# Nanobody mutations at a helical surface of a Fibrisoma thioredoxin-like protein

The target is a thioredoxin-like fold domain-containing protein from Fibrisoma, possibly a single domain of it. The site lies on helices bearing hydrophobic, polar and charged side chains.

Target sequence: MVELIEFGDFMCPGCRKARQPLLAILSRFDSQVNYRYRHFPNRQQSESWLAAVAVEAARRQGKFWPMYHSLFAQRSLCLDNLSALAVQLGLDVNRFLDDLQDERVYHRIEDDQRAGLLLEVSTTPTLVIDGLRFHGGLTQARLIPLIRQHIRRTTAPVLDTVNRSTGQVHWGDTVQ

Starting nanobody (VHH) sequence: EVQLVESGGGLVQAGGSLRLSCVASGINVSKAILAWYRQPPGNERDWVATILRRFTEYADSVKGRFTVSRDNAKNTLYLQMNSLEPEDTATYYCWDLRHQIWGQGTLVTVSS

Structure prediction before any mutation:
């Protein structure tokens, strides 16, 4: 199984442009790729931080991926929109609003950003594929051959006969 | 019960400064998600600024001129308005996101 980590920012134009191509790639490789989203919000863009906080607040109620998709679908983001999104997703709105100000939510985002800085991430989106930082545009033409190469490496061992028990595609919380 | 009461509005000349206050009761300003809105005469209510625990947001039209702050001891939200322009003329409202509660508003008139 290939580990694919995206360091992203919901308000970054590059991340938004890359969303459909990336999701198509993940669908193509299904159970062969374990995708994780890690936060790397622009420090100068309050909306970037607000989006990261909102999706982490939703994760505390088991709704990370629904909120992830909703946030990428928004043309713009403000606090009024977040309340409406929380209602649409069936969240407990009072818990959600409490969690928007919970220090544990901010600490999780800061941990992701620190991890990105240690990996010398400087722009979003940045992909890390089996620990190797991919640099450049997130297109199918560039990513499919690279992911196939990494799949061949991870499936080469004869001892690897186990069904990874990850036959399900996980877009969910992968922070373990 | 949650209540918000704005004050500090008035008449000011263009280029001047004014500080608005929003005194809260029934909530803790230090932990609330609060915002300022304004309604120019004959127009819809426009978002001005929002404050959360860790950061603030501003509408592009006021960025660099307006500053939101709070005084937790007085349970009060402030809007400091500098370099005021005639288009800043409006009734200014404080708003609490969690309870969806508005204050009664305070009128700011900027003369040229």
């Amino acid at each position: 199984m290939v580990e694919l980590i995206e360091f992203g920012d919901f308000m970054c134009p590059g991340c938004r442009k890359a969303r459909q191509p990336l999701l198509a790639i993940l669908s193509r490789f299904d159970s062969q790729v374990n995708y994780r989203y890690r936060h790397f919000p622009n420090r100068q863009q309050s909306e970037s931080w607000l989006a990261a906080v909102a999706v982490e607040a939703a994760r505390r109620q088991g709704k990370f991926w629904p909120m992830y998709h909703s946030l990428f679908a928004q043309r713009s983001l403000c606090l009024d929109n977040l309340s409406a999104l929380a209602v649409q997703l069936g969240l407990d709105v009072n818990r959600f609003l409490d969690d928007l100000q919970d220090e544990r939510v901010y600490h999780r985002i800061e941990d992701d950003q620190r991890a990105g800085l240690l990996l010398e991430v400087s722009t979003t989106p940045t992909l890390v594929i089996d620990g190797l930082r991919f640099h450049g545009g997130l297109t199918q033409a560039r990513l499919i051959p690279l992911i196939r190469q990494h799949i061949r490496r991870t499936t080469a061992p004869v001892l690897d006969t186990v069904n990874r028990s990850t036959g399900q595609v996980h877009w969910g919380d992968t922070v373990q | 019960e949650v209540q918000l009461v704005e004050s500090g509005g008035g008449l000011v000349q263009a280029g001047g400064s004014l500080r608005l206050s929003c005194v809260a009761s029934g909530i803790n300003v230090s932990k609330a998600i609060l915002a300022w809105y304004r309604q120019p005469p004959g127009n819809e209510r426009d978002w001005v600024a929002t404050i959360l625990r860790r950061f603030t947001e501003y509408a592009d039209s006021v960025k660099g001129r307006f500053t939101v702050s709070r005084d937790n001891a007085k349970n009060t939200l402030y809007l400091q308005m500098n370099s005021l322009e005639p288009e800043d003329t409006a009734t200014y409202y404080c708003w609490d996101l969690r309870h969806q509660i508005w204050g009664q508003g305070t009128l700011v008139t900027v003369s040229s």

Residues are numbered sequentially along each chain, without an antibody numbering scheme. All structures and binding effects described here are computed, and none has been measured.

## The binder's CDR loops

The starting design is the first lead, and it has no reliably predicted position on the target. The first mutant has leucine in place of Ala32, methionine in place of Phe55 and isoleucine in place of Leu97, in the binder's CDR1, CDR2 and CDR3 respectively. It is predicted to perform worse than the current lead. Its placement is also uncertain, so contacts cannot explain the result.

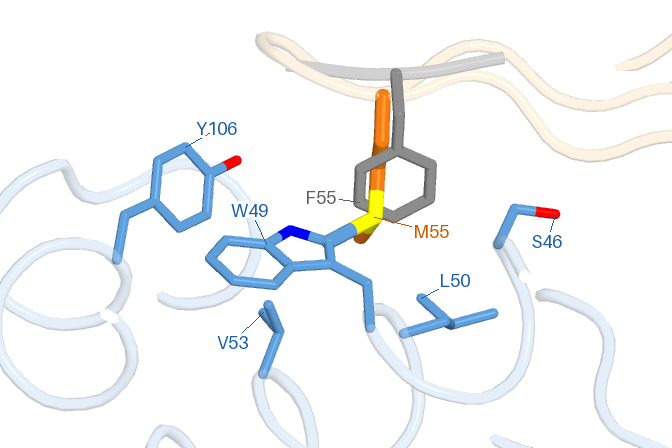
Methionine (orange) in place of binder Phe55 (gray), with target Ser46, Trp49, Leu50, Val53 and Tyr106 in blue. Each close-up shows one of several predicted models, with close polar atoms joined by dashes; the text counts only contacts that most of the models share.

The next mutant has histidine in place of Ala32 and proline in place of Arg54, binder residues with no dependable contacts. These mutations bring a decline in predicted binding, and the docking stays unresolved. Proline may constrain CDR2 unfavorably, although its effect is not isolated.

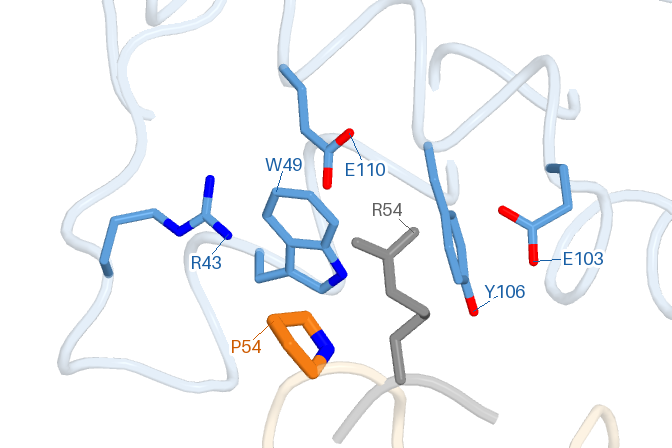
Proline in place of binder Arg54, with target Trp49, Glu103, Tyr106 and Glu110.

Histidine in place of Arg53, tyrosine in place of Leu97 and asparagine in place of Arg98 alter the binder's CDR2 and CDR3, again at positions without assigned partners. Following these mutations, the nanobody is predicted to bind more weakly. No trustworthy complex emerges to show whether losing the positive charges matters.

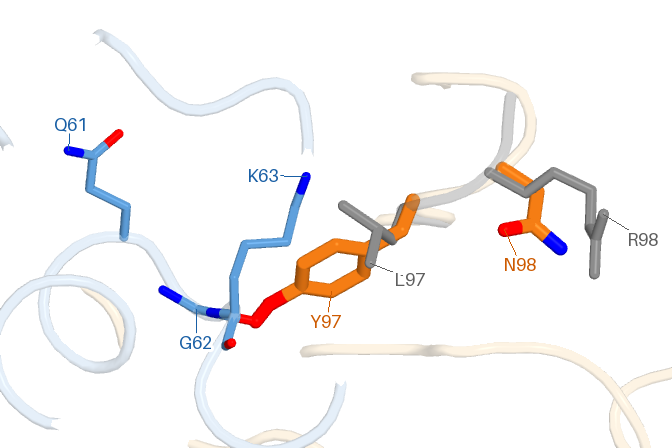
Tyrosine in place of binder Leu97 and asparagine in place of Arg98, with the old binder superimposed on the new pose, beside target Gln61, Gly62 and Lys63.

Another mutant carries arginine in place of Ile33 in CDR1 and tyrosine in place of Arg98 in CDR3, whose contacts are likewise unknown. Its binding is expected to be weaker than the current lead's. It has no settled orientation, leaving the cause open.

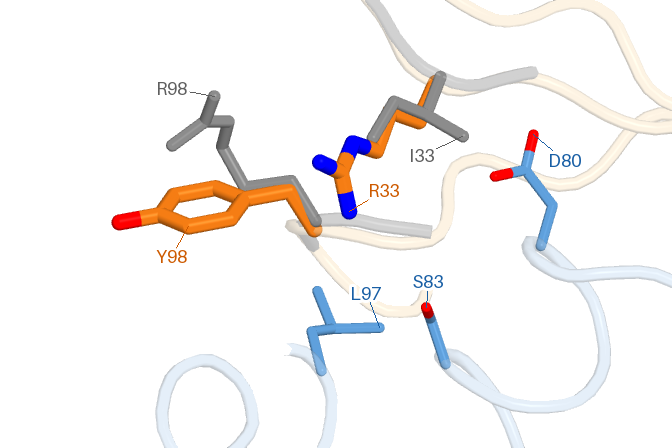
Arginine in place of binder Ile33 and tyrosine in place of Arg98, with the old binder superimposed on the new pose, beside target Asp80, Ser83 and Leu97.

## CDR2 and neighboring contacts

Isoleucine in place of binder Leu52, which has no defined partner, moves a side-chain branch closer to the backbone. This mutant performs worse than the current lead in the prediction. Its position is too uncertain to suggest why, and the starting design is retained.

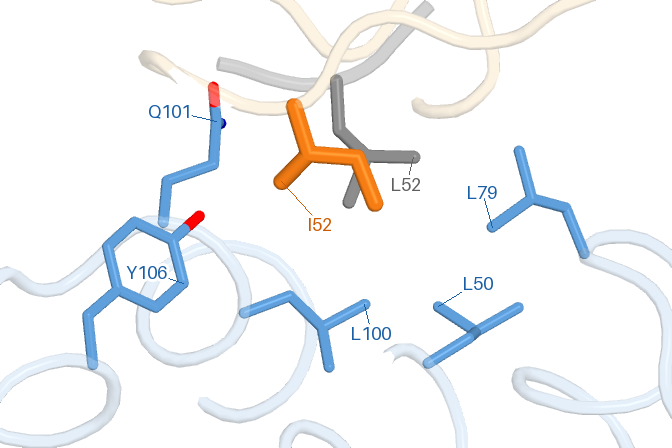
Isoleucine in place of binder Leu52, with target Leu50, Leu79, Leu100, Gln101 and Tyr106.

Glycine in place of binder Arg53 removes a long, charged side chain with no established contacts. The mutation yields a large improvement in predicted binding, and the mutant becomes the current lead. The complex is now well defined, with the Gly53 backbone hydrogen bonded to target Gln101. Glycine's small size and flexibility probably let the loop approach closely.

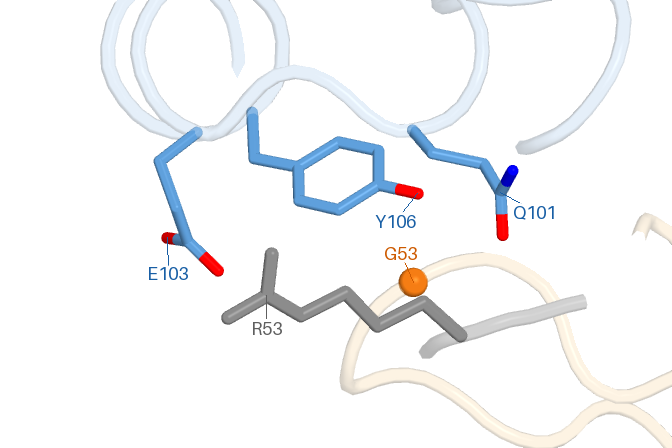
Glycine in place of binder Arg53, with target Gln101, Glu103 and Tyr106.

Leucine in place of binder Phe55 removes a ring that rests against target Trp49 and Tyr106. After this mutation, the modelled nanobody binds more weakly, and the lead is unchanged. Leu55 touches the same residues, but binder Thr50 loses contact with target Leu79, and binder Lys63 loses its hydrogen bond to the target's Gln44 backbone. The smaller side chain may shift how the nanobody sits.

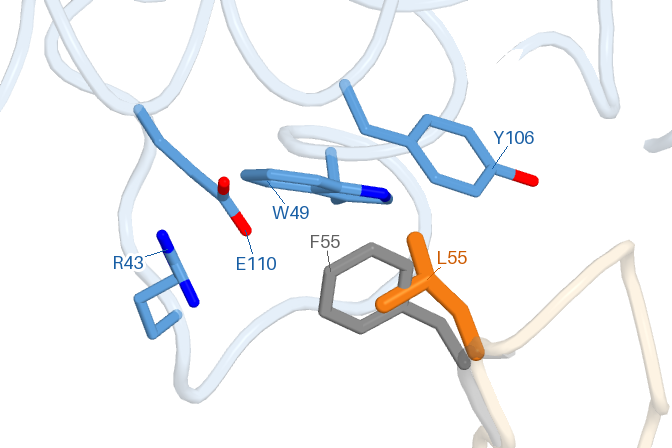
Leucine in place of binder Phe55, with target Arg43, Trp49, Tyr106 and Glu110.

Leucine in place of binder Phe55 is next paired with leucine in place of Glu57. The glutamate forms a salt bridge with target Arg43, and both touches and hydrogen bonds to target Ser46. Binding is expected to be stronger than the current lead's, and both mutations are carried forward.

Leu57 lies against target Ser46, Glu47 and Leu50, and binder Leu52 and Leu55 now also reach Leu50. The binder's Thr56 backbone bonds to target Ser46 and its Lys63 pairs with target Glu47, although binder Ile33 and Trp47 lose contacts. Since Leu55 alone is unfavorable, the gain points to Leu57, plausibly through burial of target Leu50.

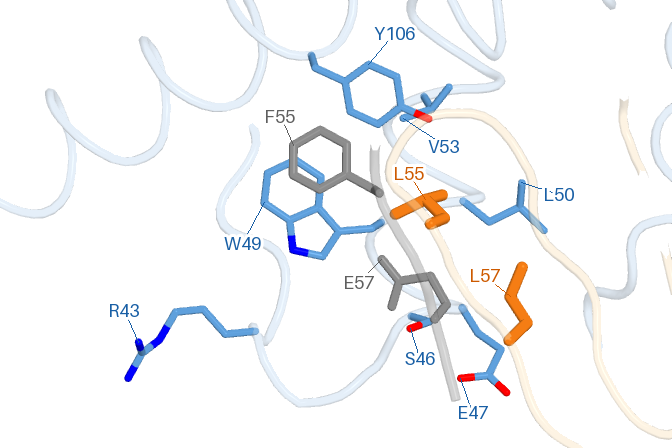
Leucines in place of binder Phe55 and Glu57, with target Arg43, Ser46, Glu47, Trp49, Leu50 and Tyr106.

## The surface shared by CDR2 and CDR3

Tyrosine in place of binder Leu57 is combined with histidine in place of Arg98. The leucine covers target Ser46, Glu47 and Leu50, while the arginine hydrogen bonds to target Asn94 and forms a salt bridge with Asp98. The mutant is predicted to perform far worse than the current lead and can no longer be placed reliably. Crowding by tyrosine, loss of the salt bridge, or both could be responsible.

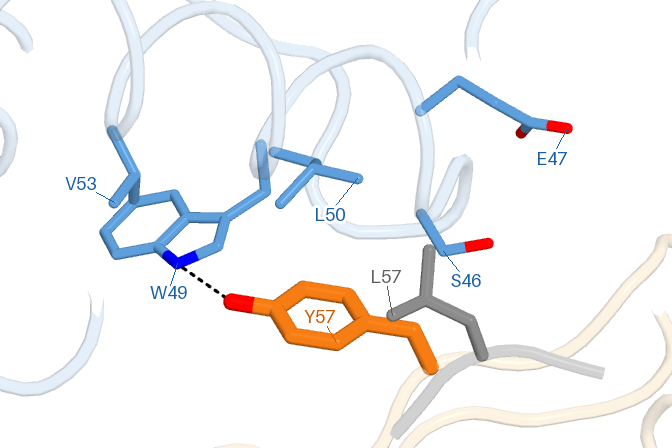
Tyrosine in place of binder Leu57, with target Ser46, Glu47, Trp49, Leu50 and Val53.

The binder next receives isoleucine in place of Leu52, tyrosine in place of Leu97 and arginine in place of Gln100. Leu52 touches target Leu50, Leu79 and Leu100 and makes a backbone hydrogen bond to Tyr106. Binder Leu97 meets the target's Leu79 and Leu97, while Gln100 has no persistent partner. Together the mutations improve predicted binding, and all three enter the lead.

Ile52 sits against target Leu100 and Gln101, and Arg100 makes no lasting contact. Tyr97 preserves the hydrophobic contacts and adds hydrogen bonds to target Asp80 and Ser83. A ring tipped with a hydroxyl seems suited to this polar-edged patch, although its contribution is not isolated.

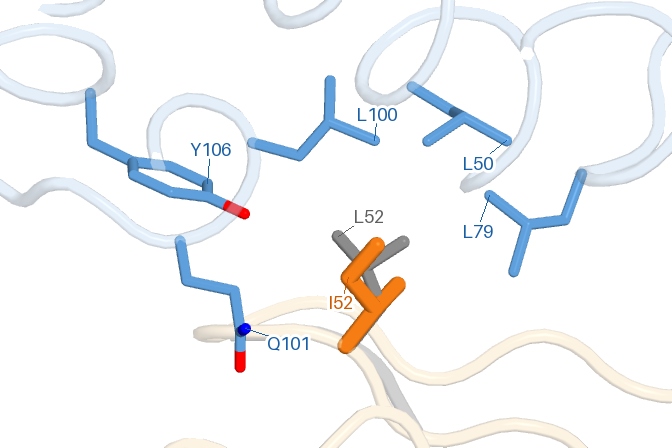
Isoleucine in place of binder Leu52, with target Leu50, Leu79, Leu100, Gln101 and Tyr106.

Leucine in place of Ile52, asparagine in place of Leu57 and phenylalanine in place of Tyr97 alter the binder's contacts around target Leu100, Leu50 and Asp80, respectively. Following these mutations, predicted binding is far weaker. Leu52 adds contact with target Leu79, while Asn57 hydrogen bonds to target Ser46 but leaves Glu47 and Leu50. Phe97 still packs but lacks the hydroxyl's bonds.

Hydrogen bonds from binder Thr56 to target Ser46 and from binder Arg98 to target Asn94 also disappear. The combined losses apparently outweigh a new salt bridge between binder Arg100 and target Asp80.

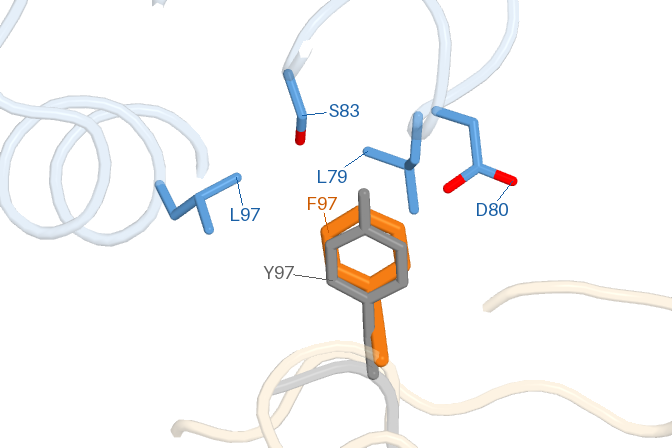
Phenylalanine in place of binder Tyr97, with target Leu79, Asp80, Ser83 and Leu97.

## The loops around target Gln101

A further mutant has serine in place of binder Lys31, glutamine in place of Leu57 and methionine in place of Arg98. The Lys31 backbone bonds to target Gln101, Leu57 covers the target's Leu50 patch, and Arg98 engages target Asn94, Leu97 and Asp98. Expected binding is far weaker than the current lead's, with no dependable docking. Lost hydrophobic cover and charge pairing are plausible causes that cannot be separated here.

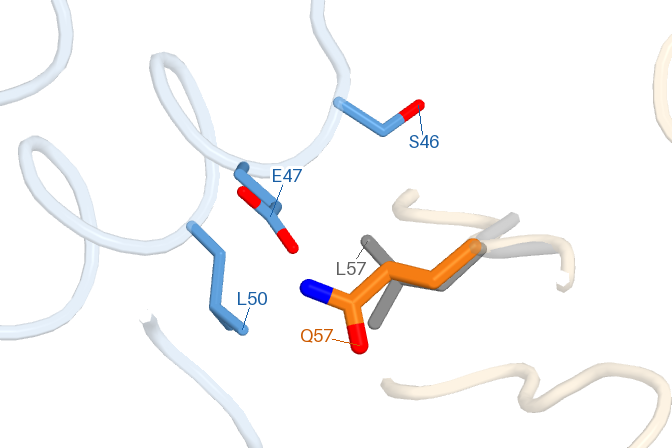
Glutamine in place of binder Leu57, with the mutant superimposed on the earlier design's pose, beside target Ser46, Glu47 and Leu50.

Tyrosine in place of binder Ala32 enlarges a CDR1 residue that only grazes target Gln101. The mutant's computed performance is worse than the current lead's. Tyr32 makes equally marginal contact, and although binder Ile33 reaches Gln101, binder Arg98 loses its hold on target Asn94 and Leu97. The added bulk may disturb CDR3.

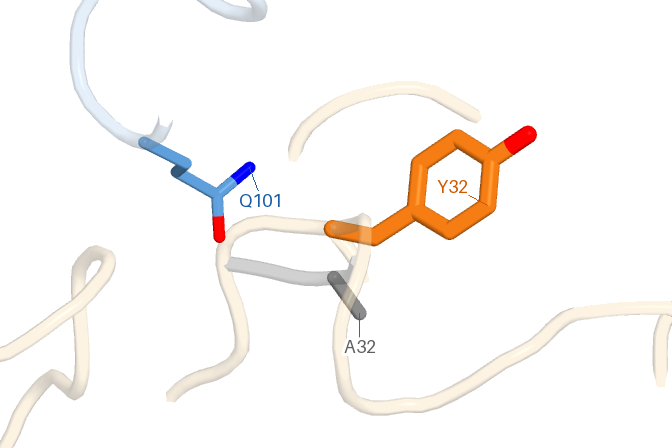
Tyrosine in place of binder Ala32, with target Gln101.

Glutamine in place of Leu55, glutamate in place of Leu57 and histidine in place of Arg98 replace the binder's leucines around target Leu50 and its partner for target Asp98. The result is a large decline in predicted binding, and no clear binding mode remains. Polar groups probably suit the Leu50 patch poorly, and mostly neutral histidine is unlikely to sustain the salt bridge.

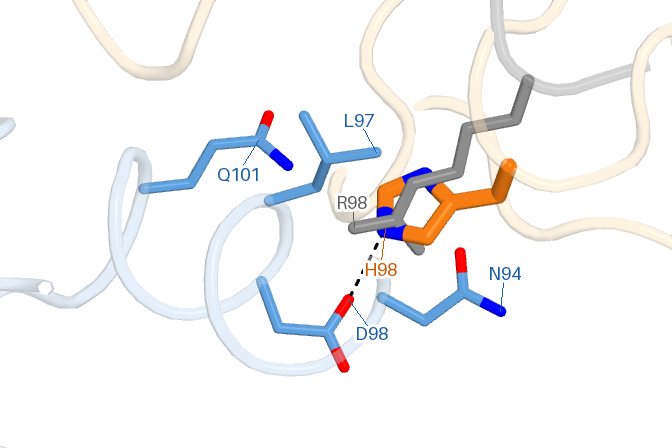
Histidine in place of binder Arg98, with target Asn94, Leu97, Asp98 and Gln101.

Leucine in place of binder Ile52, which contacts target Leu100 and Gln101, is paired with isoleucine in place of Arg98, which holds target Asn94, Leu97 and Asp98. With these mutations, the nanobody is predicted to bind far more weakly.

Leu52 keeps the same partners, but Ile98 only brushes target Asp98 and Gln101, and binder Tyr97 loses target Ser83 and Leu97. New contacts from binder Ile33 to target Gln101 and binder Tyr37 to target Asp80 do not compensate. Losing the arginine is the likelier cause, though Leu52 may contribute.

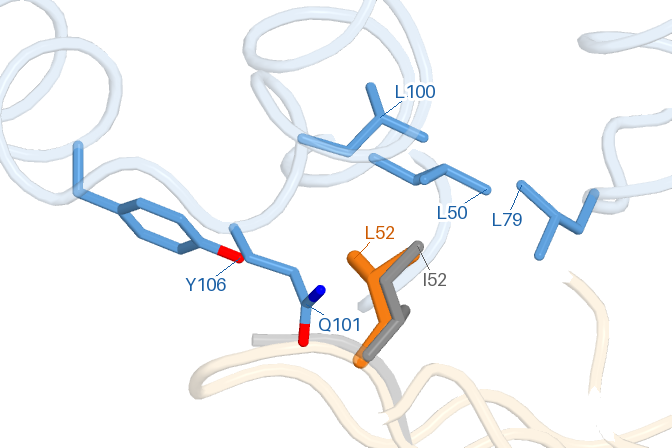
Leucine in place of binder Ile52, with target Leu50, Leu79, Leu100, Gln101 and Tyr106.

Alanine in place of binder Ser30 removes a hydroxyl from a CDR1 residue in faint contact with target Gln101. Binding is expected to be about on par with the current lead's, and the mutation is not retained. Ala30 is just as peripheral, suggesting that the hydroxyl contributes little.

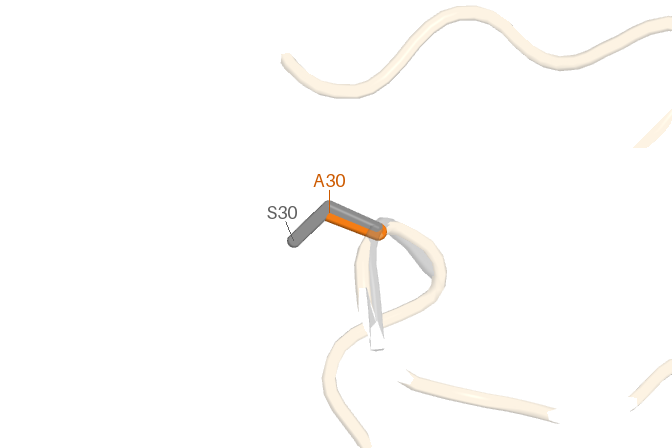
Alanine in place of binder Ser30, with no target residue close enough to be drawn.

Glycine in place of Ile33, aspartate in place of Gly53 and leucine in place of Tyr97 affect all three binder loops. Ile33 and Tyr97 both contact target Leu79 and Leu97, Tyr97 also bonds to target Asp80 and Ser83, and Gly53 bonds to target Gln101. The mutant is predicted to perform far worse than the current lead, and its placement becomes uncertain. Reduced packing, lost hydrogen bonds and crowding at position 53 may each contribute.

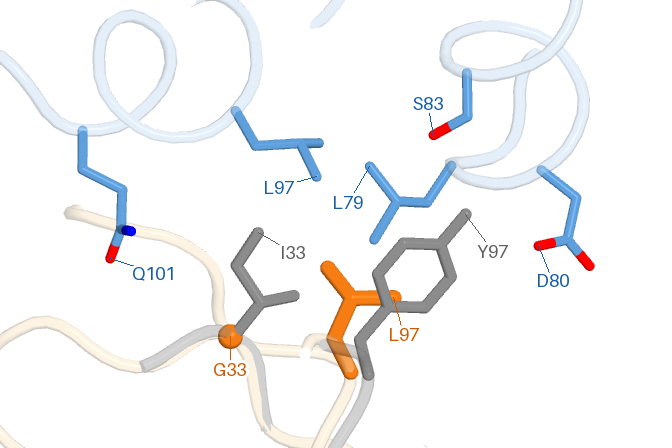
Leucine in place of binder Tyr97 and glycine in place of Ile33, with the mutant superimposed on the earlier design's pose, beside target Leu79, Asp80, Ser83, Leu97 and Gln101.

## The whole interface

The best design carries Ile52, Gly53, Leu55, Leu57, Tyr97 and Arg100. It has a confidently modelled interface and is predicted to bind far better than the starting nanobody.

Final sequence: EVQLVESGGGLVQAGGSLRLSCVASGINVSKAILAWYRQPPGNERDWVATIIGRLTLYADSVKGRFTVSRDNAKNTLYLQMNSLEPEDTATYYCWDYRHRIWGQGTLVTVSS

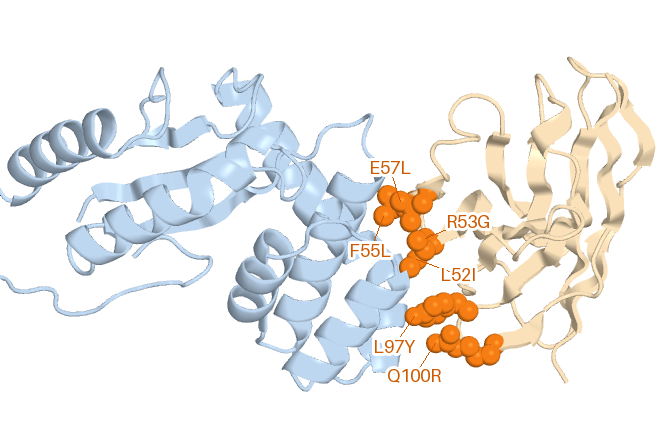
The final complex, with the target in pale blue, the binder in pale orange and side chains that differ from the start as orange spheres.

The predictions favor a CDR2 with glycine at position 53, whose backbone bonds to target Gln101, and leucine at 57, against target Leu50. These two choices have the most direct support. Hydrophobic residues at binder positions 52 and 55 extend the contact to target Leu100, Trp49 and Tyr106. Binder Arg54 pairs with target Glu103 and Glu110, and the backbones of binder Lys31 and Thr56 add hydrogen bonds.

In CDR3, the predictions favor tyrosine at 97, which joins binder Ile33 over target Leu79 and Leu97 while bonding to Asp80 and Ser83, and arginine at 98, opposite target Asp98. Both preferences are inferred from combined mutations. Bulk at binder position 32 is disfavored, as are the tested combinations that put a polar or aromatic residue at 57, add a side chain at 53, or remove Tyr97 or Arg98.